The binder covers a patch of small ribosomal subunit protein uS8 made of strands, their neighbouring loops and part of a helix. Hydrophobic side chains lie beside an exposed strand edge, with charged residues around them.

Target sequence: MTNYPIGDFLTRIRNAALARRHEVVVDSTNLIRLSAKALERAGFVQDVKEAKGKLSLAICYRRKKPIMLGIKLISKPGLRIYASADDIEARRGPETLLISTPKGVLVSKEAIKQRTGGEVLAKIW

Starting minibinder, 67 residues: QFNLELRVVPDSPEGRALYERIRRLPRDASEEEYTARFRELMAEFPDFADILEFILEYMKAVARQQQ

The two are predicted to dock like this:
Amino acid sequence: MTNYPIGDFLTRIRNAALARRHEVVVDSTNLIRLSAKALERAGFVQDVKEAKGKLSLAICYRRKKPIMLGIKLISKPGLRIYASADDIEARRGPETLLISTPKGVLVSKEAIKQRTGGEVLAKIW
Amino acid sequence: QFNLELRVVPDSPEGRALYERIRRLPRDASEEEYTARFRELMAEFPDFADILEFILEYMKAVARQQQ
Repeated sequence: MTNYPIGDFLTRIRNAALARRHEVVVDSTNLIRLSAKALERAGFVQDVKEAKGKLSLAICYRRKKPIMLGIKLISKPGLRIYASADDIEARRGPETLLISTPKGVLVSKEAIKQRTGGEVLAKIW
Repeated sequence: QFNLELRVVPDSPEGRALYERIRRLPRDASEEEYTARFRELMAEFPDFADILEFILEYMKAVARQQQ
């Protein structure tokens, strides 16, 4: 088992969406909670709830297809990637980045608006 | 000219080995040569393939904005 709980969490969301499952339940951490809330603000998941050390959420669907079409982990143990707000803005593309920043976990548009950068956790489309 | 502008931080022996390979890439290589070398690195370091693809995509995007 790897010691990368956020990566495992994001992978479980991807697998659940591909399998058309509606709910994901994981052990909560601060990073997982903040990431789930960012994904909720971006419309990929909903109904983020936490109780007794567990975090649950529902995958968002439109016409029986998940809103989240895909996710790739970027930063990981062994090799970490950090991007400034300028780097994020310059990349321009349809994909959303999930970034861990001093201001919390943000998606691309939020990081650009708040002028903050951080560790690039994932690319979502 | 090829520049790695993202802040890349290795924190394992394998990550450091890969980072040093990237830093030693020829500065005057074409975009096509960098793409080929990155694909070779992706095959050699499969655990880091997605991060290598991200770095390559980022560099191509920045280069296009400078045209």

Structures and outcomes alike are computed, with each effect judged by how a structure prediction model rates the interface and nothing measured in a laboratory.

## Design 1: A61I, Q65Y

In the binder's third helix, A61 grazes target R91, and Q65 hydrogen-bonds to the backbone of target A90. With both replaced, the design is predicted to bind better and becomes the current lead. I61 only brushes target A90 and Y65 has no lasting partner, but binder L4 and E5 gain contacts with target A90 and D87. The benefit may therefore be indirect.

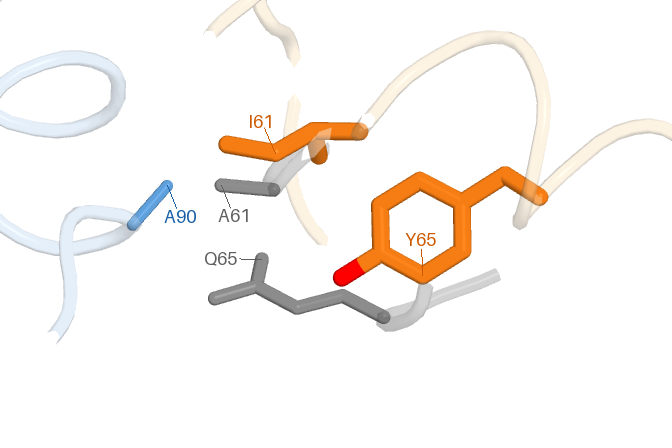
Q65Y and A61I near target A90, with the old binder laid onto the new pose, old side chains gray, new ones orange and target residues blue. Here and below, any dashes link polar atoms that lie close in one sampled model; a bond that most other predictions lack is treated as absent in the text.

## Design 2: F2P, E5N, R7K, Y58H

Binder F2 skims target D86 and E89, E5 and Y58 hydrogen-bond to target D87, and R7 pairs its backbone with target Y82. Predicted affinity is essentially unchanged, and the current lead stays. K7 preserves the pairing, as expected of a main-chain interaction. N5 and H58 lose their hydrogen bonds, perhaps offset by closer packing of binder F54 and I61.

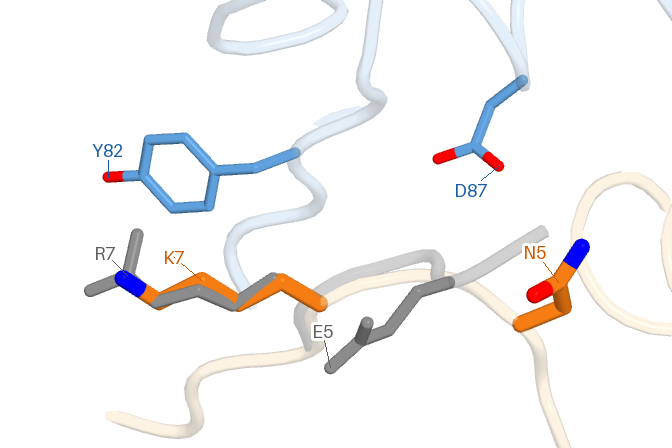
R7K and E5N with target Y82 and D87.

## Design 3: L4R, D47N, I61Q

Binder L4 rests against target D86 and A90, D47 makes a backbone hydrogen bond to target K76, and I61 brushes target A90. This design scores below the current lead. N47 keeps its bond and Q61 gains one to the backbone of target R92, but R4 makes only glancing contact. Lost leucine packing may outweigh the gain.

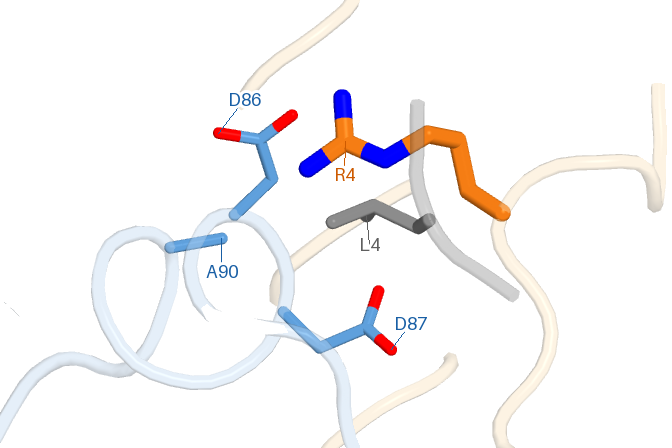
L4R beside target D86, D87 and A90.

## Design 4: L18F, D47L, I51T, F54R

Binder L18, I51 and F54 together cover the target's hydrophobic I74, L79, I81, L97 and V120, while D47 bonds to target K76. Predicted affinity falls steeply, and the binder can no longer be placed reliably. Putting charged and polar groups over a nonpolar patch is a plausible cause, though no replacement is isolated.

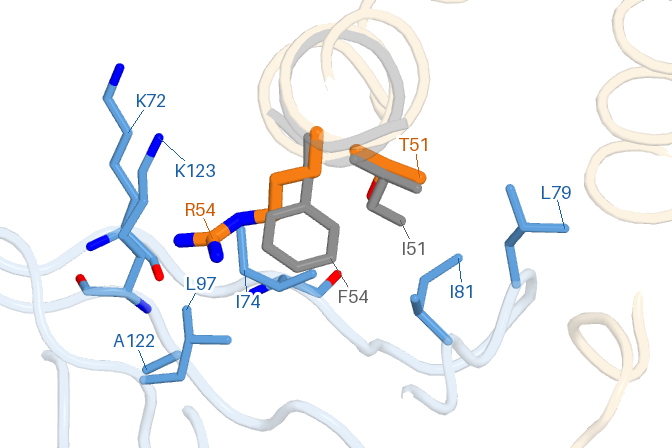
F54R and I51T, laid onto the earlier design's pose, near target I74, L79, I81 and L97.

## Design 5: R7L, L18F

Binder R7 pairs with and leans against target Y82, and L18, in the first helix, touches target L79. The result is a far poorer predicted binder, with no trustworthy pose. L18F recurs from design 4, suggesting that its ring crowds the site, but the loss of arginine could also be responsible.

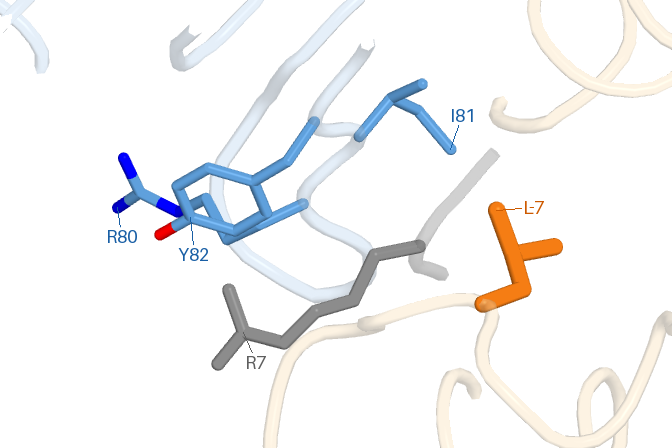
R7L, laid onto the earlier design's pose, with target R80, I81 and Y82.

## Design 6: E5R, P10Y, E57Q

Binder E5 bonds through its backbone to target D87, P10 sits against target L79, and E57 forms salt bridges with target R91 and K123. The design is predicted to bind much worse. R5 keeps the backbone bond, but Y10 makes little contact and neutral Q57 loses both bridges. Binder D11 also loses its bridge to target R80, so weakened charge pairing probably contributes.

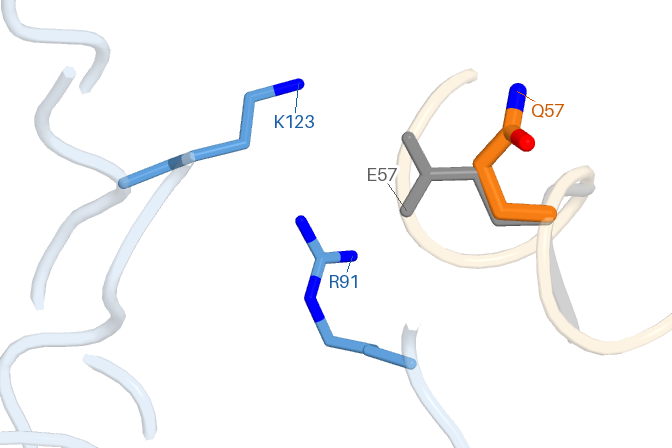
E57Q with target R91 and K123.

## Design 7: E5Y, V9F, D11S, Y58H

Binder E5 and Y58 bond to target D87, V9 pairs with the backbone of target R80, and D11 both hydrogen-bonds to target G78 and forms a salt bridge with R80. The design scores far below the current lead. F9 preserves the pairing, but S11 retains only its backbone bond, and Y5 and H58 lose their hydrogen bonds. Design 2 tolerates similar losses at positions 5 and 58, which points toward the missing carboxylate or the bulk of F9.

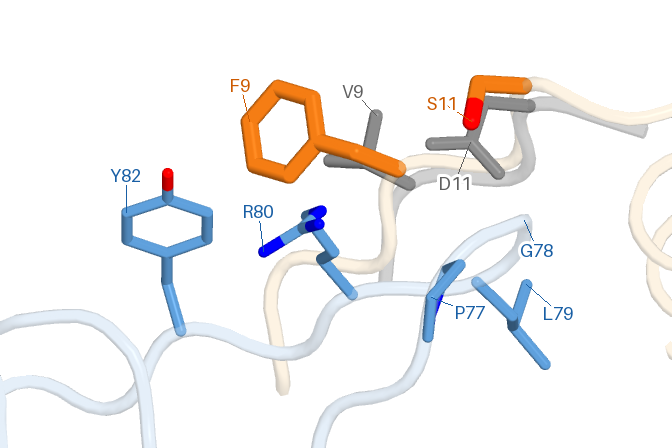
V9F and D11S with target G78, R80 and Y82.

## Design 8: L4V, L6F, V9M, P10I

The binder's loop leucines contact target A83, D86, D87 and A90, while V9 and P10 lie along target L79, R80 and Y82. Predicted affinity drops sharply, leaving no dependable pose to inspect. All four new residues are nonpolar, so this stretch apparently needs a particular shape as well as hydrophobicity.

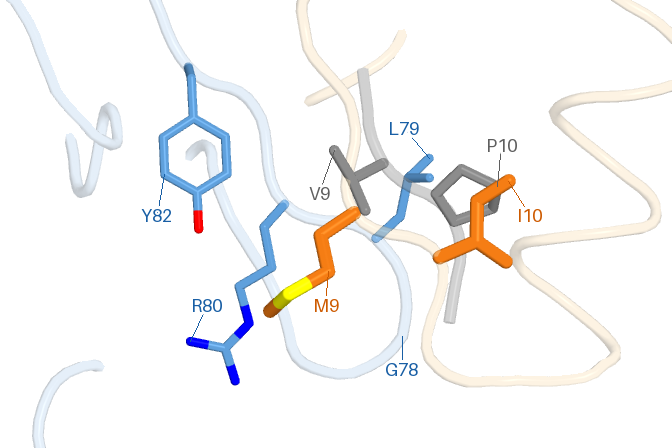
V9M and P10I with target G78, L79, R80 and Y82.

## Design 9: L4Y, I51V, E57L, Y58L

Binder L4 touches target D86 and A90, and I51 spans target I74, K76, L79 and I81. E57 bridges to target R91 and K123, and Y58 bonds to target D87. This is a much poorer predicted binder. Y4 disengages, the shorter V51 no longer reaches target I74, and neither leucine can supply the former polar bonds. As in design 6, the lost salt bridges are a likely contributor.

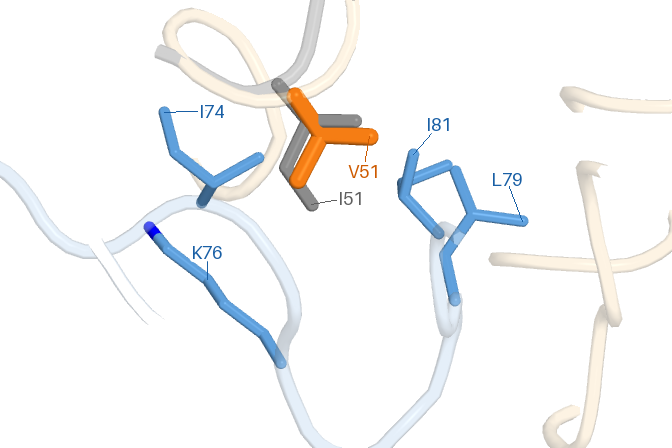
I51V among target I74, K76, L79 and I81.

## Design 10: E5K, R7K, P10S, S12N

Binder E5, R7, P10 and S12 meet target D87, Y82, L79 and, faintly, G78, respectively. Predicted affinity falls a long way. Both lysines keep the backbone bonds and N12 remains peripheral, but S10 now bonds to target G78 while binder D11 loses its hydrogen bonds there. Proline's rigid ring may be what holds D11 in position.

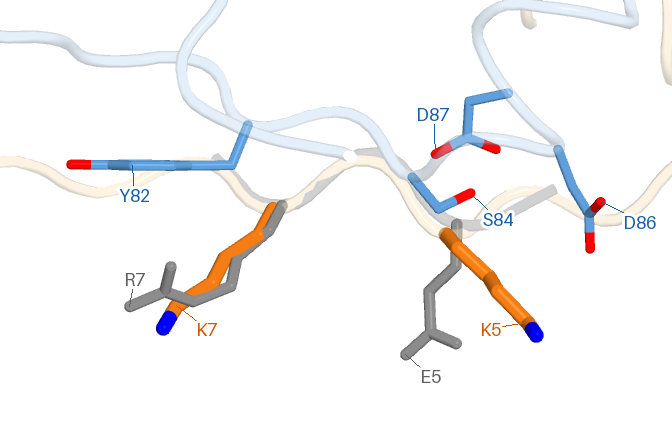
R7K and E5K with target Y82, S84, D86 and D87.

## Design 11: V8E, S12H

In the binder's strand, V8 lies against target L79 and I81, and in the following loop S12 grazes target G78. The design is predicted to bind worse. H12 sits more firmly on target G78, but E8 gives up the valine's packing, and contacts shift along the binder's opening loop. A carboxylate probably suits this nonpolar spot poorly.

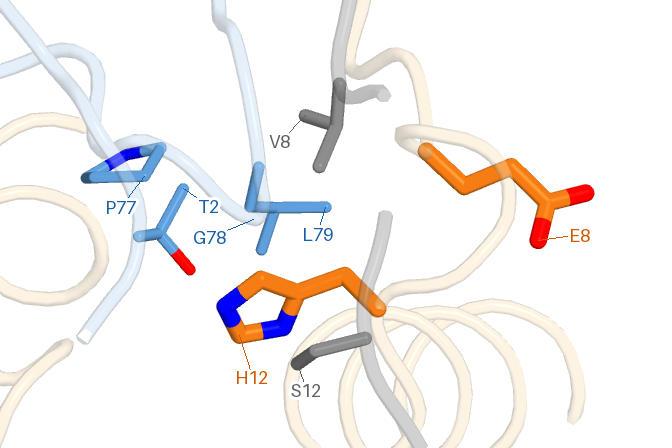
V8E and S12H near target P77, G78 and L79, with the old binder laid onto the new pose.

## Design 12: E5P, V8I, Y58Q

Binder E5 and Y58 hydrogen-bond to target D87, and V8 touches target L79 and I81. Predicted affinity rises, and all three replacements pass into the current lead. P5 makes no lasting contact, I8 keeps the hydrophobic partners with a larger side chain, and Q58 bonds to both target R91 and the backbone of D87. Fuller packing, the added bond or a stiffer loop could each help.

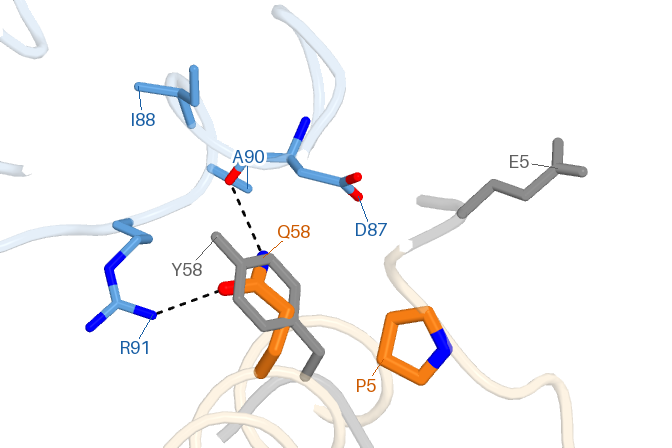
Y58Q and E5P with target D87, A90 and R91.

## Design 13: F54I, I55P

The ring of binder F54 nestles among target I74, I81, R91, L97, V120 and K123, while I55 just reaches target I81. The design scores far below the current lead, and its placement is uncertain. Isoleucine may not fill the ring's space, and proline, lacking a backbone NH, may disrupt the third helix.

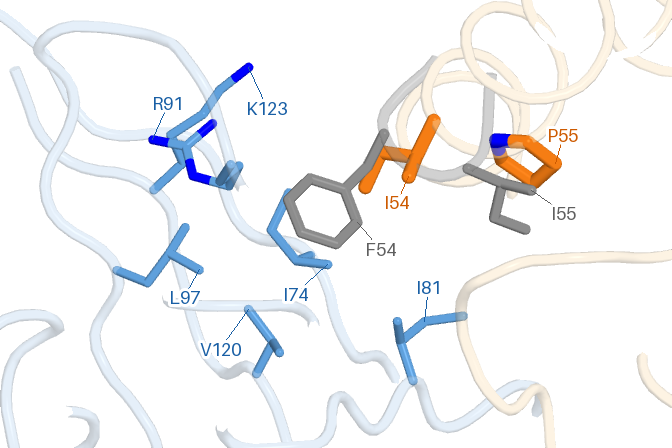
F54I and I55P with target I74, I81, L97 and V120.

## Design 14: D11H, I51E, I55Y

Binder D11 holds target G78 and R80, I51 covers target I74, K76, L79 and I81, and I55 brushes that same I81. Together the replacements give a far poorer predicted binder. H11 keeps the backbone pairing without the salt bridge, E51 sits against target L79 and I81, and Y55 finds no steady partner. The lost bridge and a charge on nonpolar surface are both plausible costs.

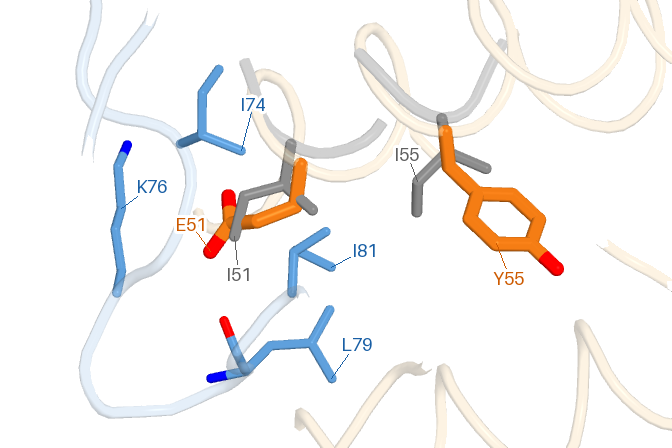
I51E and I55Y with target I74, K76, L79 and I81.

## Design 15: R7K, V9T, P10G, F54L

Binder R7, V9 and P10 line the target strand from L79 to Y82, and F54 covers the patch around target I74 and L97. The design is predicted to bind much worse and settles into no reliable pose. Since design 2 tolerates R7K, suspicion falls on a looser, more polar strand or the missing aromatic ring.

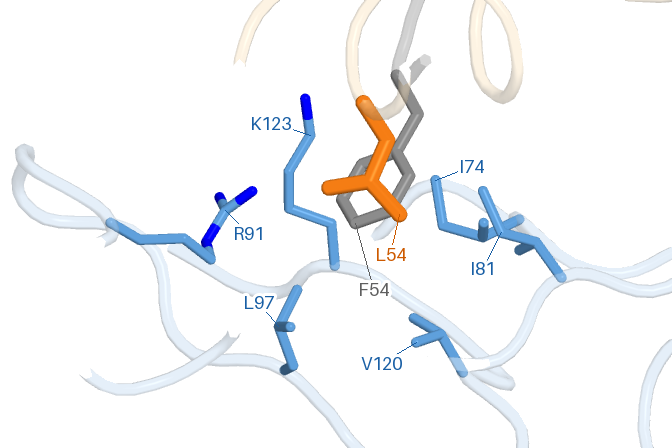
F54L among target I74, I81, L97 and V120.

## Design 16: R7K, M42K, I51S, K60I

Binder R7 pairs with target Y82, I51 touches target I74, K76, L79 and I81, and binder M42 and K60 have no persistent contacts. The design scores above the current lead and takes its place. K7 keeps the pairing, and K42 and I60 remain off the interface. S51 trades packing for a hydrogen bond to the backbone of target I74, while binder I55 settles onto target I81. That exchange may explain the gain, but the other replacements could contribute, and threonine, also a hydroxyl residue, accompanies a steep fall in design 4.

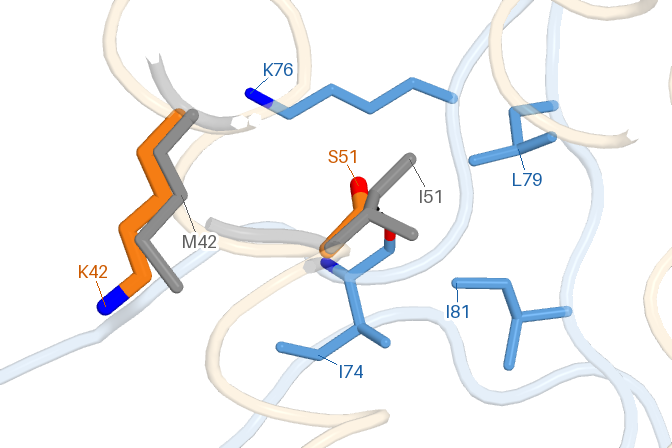
I51S and M42K, with target I74, K76, L79 and I81.

## Design 17: P10I, D11N, F54D

Binder P10 now skims target G78 and L79, D11 holds target G78 and R80, and F54 fills the hydrophobic patch. Predicted affinity falls sharply. I10 stays marginal, and N11 keeps the hydrogen bonds but loses the salt bridge. D54 bridges to target R91 and K123, yet abandons most of the ring's packing, and binder E57 loses its own bridge to R91. The new charge pairs seem unable to repay these losses.

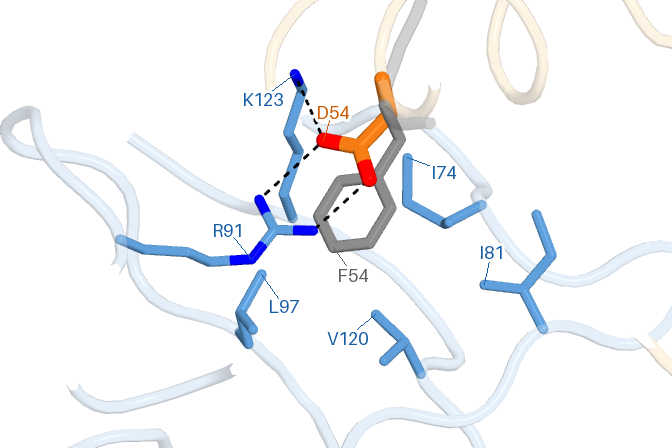
F54D with target I74, I81, R91, L97, V120 and K123.

## What the target asks of a binder

The best predicted binder overall is design 16, which inherits the replacements of designs 1 and 12. It scores far above the starting design, and its interface is modelled with confidence.

Final sequence: QFNLPLKIVPDSPEGRALYERIRRLPRDASEEEYTARFRELKAEFPDFADSLEFILEQMIIVARYQQ

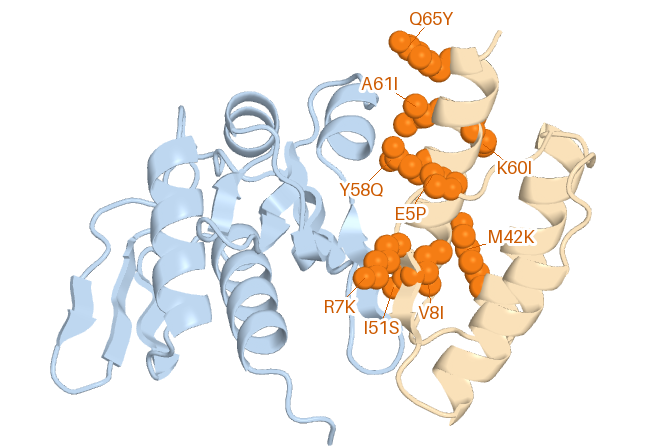
The final complex, with the target pale blue, the binder pale orange and side chains that differ from the start as orange spheres.

Every design changes several residues, so preferences at single positions are inferences. The predictions favor a short binder strand whose positions 7 and 9 pair with the backbone of target Y82 and R80. Arginine or lysine suits position 7, valine or isoleucine position 8, and valine position 9. Proline at 10 and aspartate at 11 complete the motif, with the aspartate engaging target G78 and R80.

On the binder's third helix, the predictions favor phenylalanine at 54 over target I74, I81, L97 and V120, flanked by hydrophobic binder F48 and I55. Glutamate at 57 pairs with target R91 and K123, while serine at 51 and glutamine at 58 supply hydrogen bonds to the target backbone. The changes to avoid are those that accompany predicted losses: charge at positions 8, 51 or 54, removal of the carboxylates at 11 or 57, replacement of V9, P10 or F54, phenylalanine at 18, and proline at 55.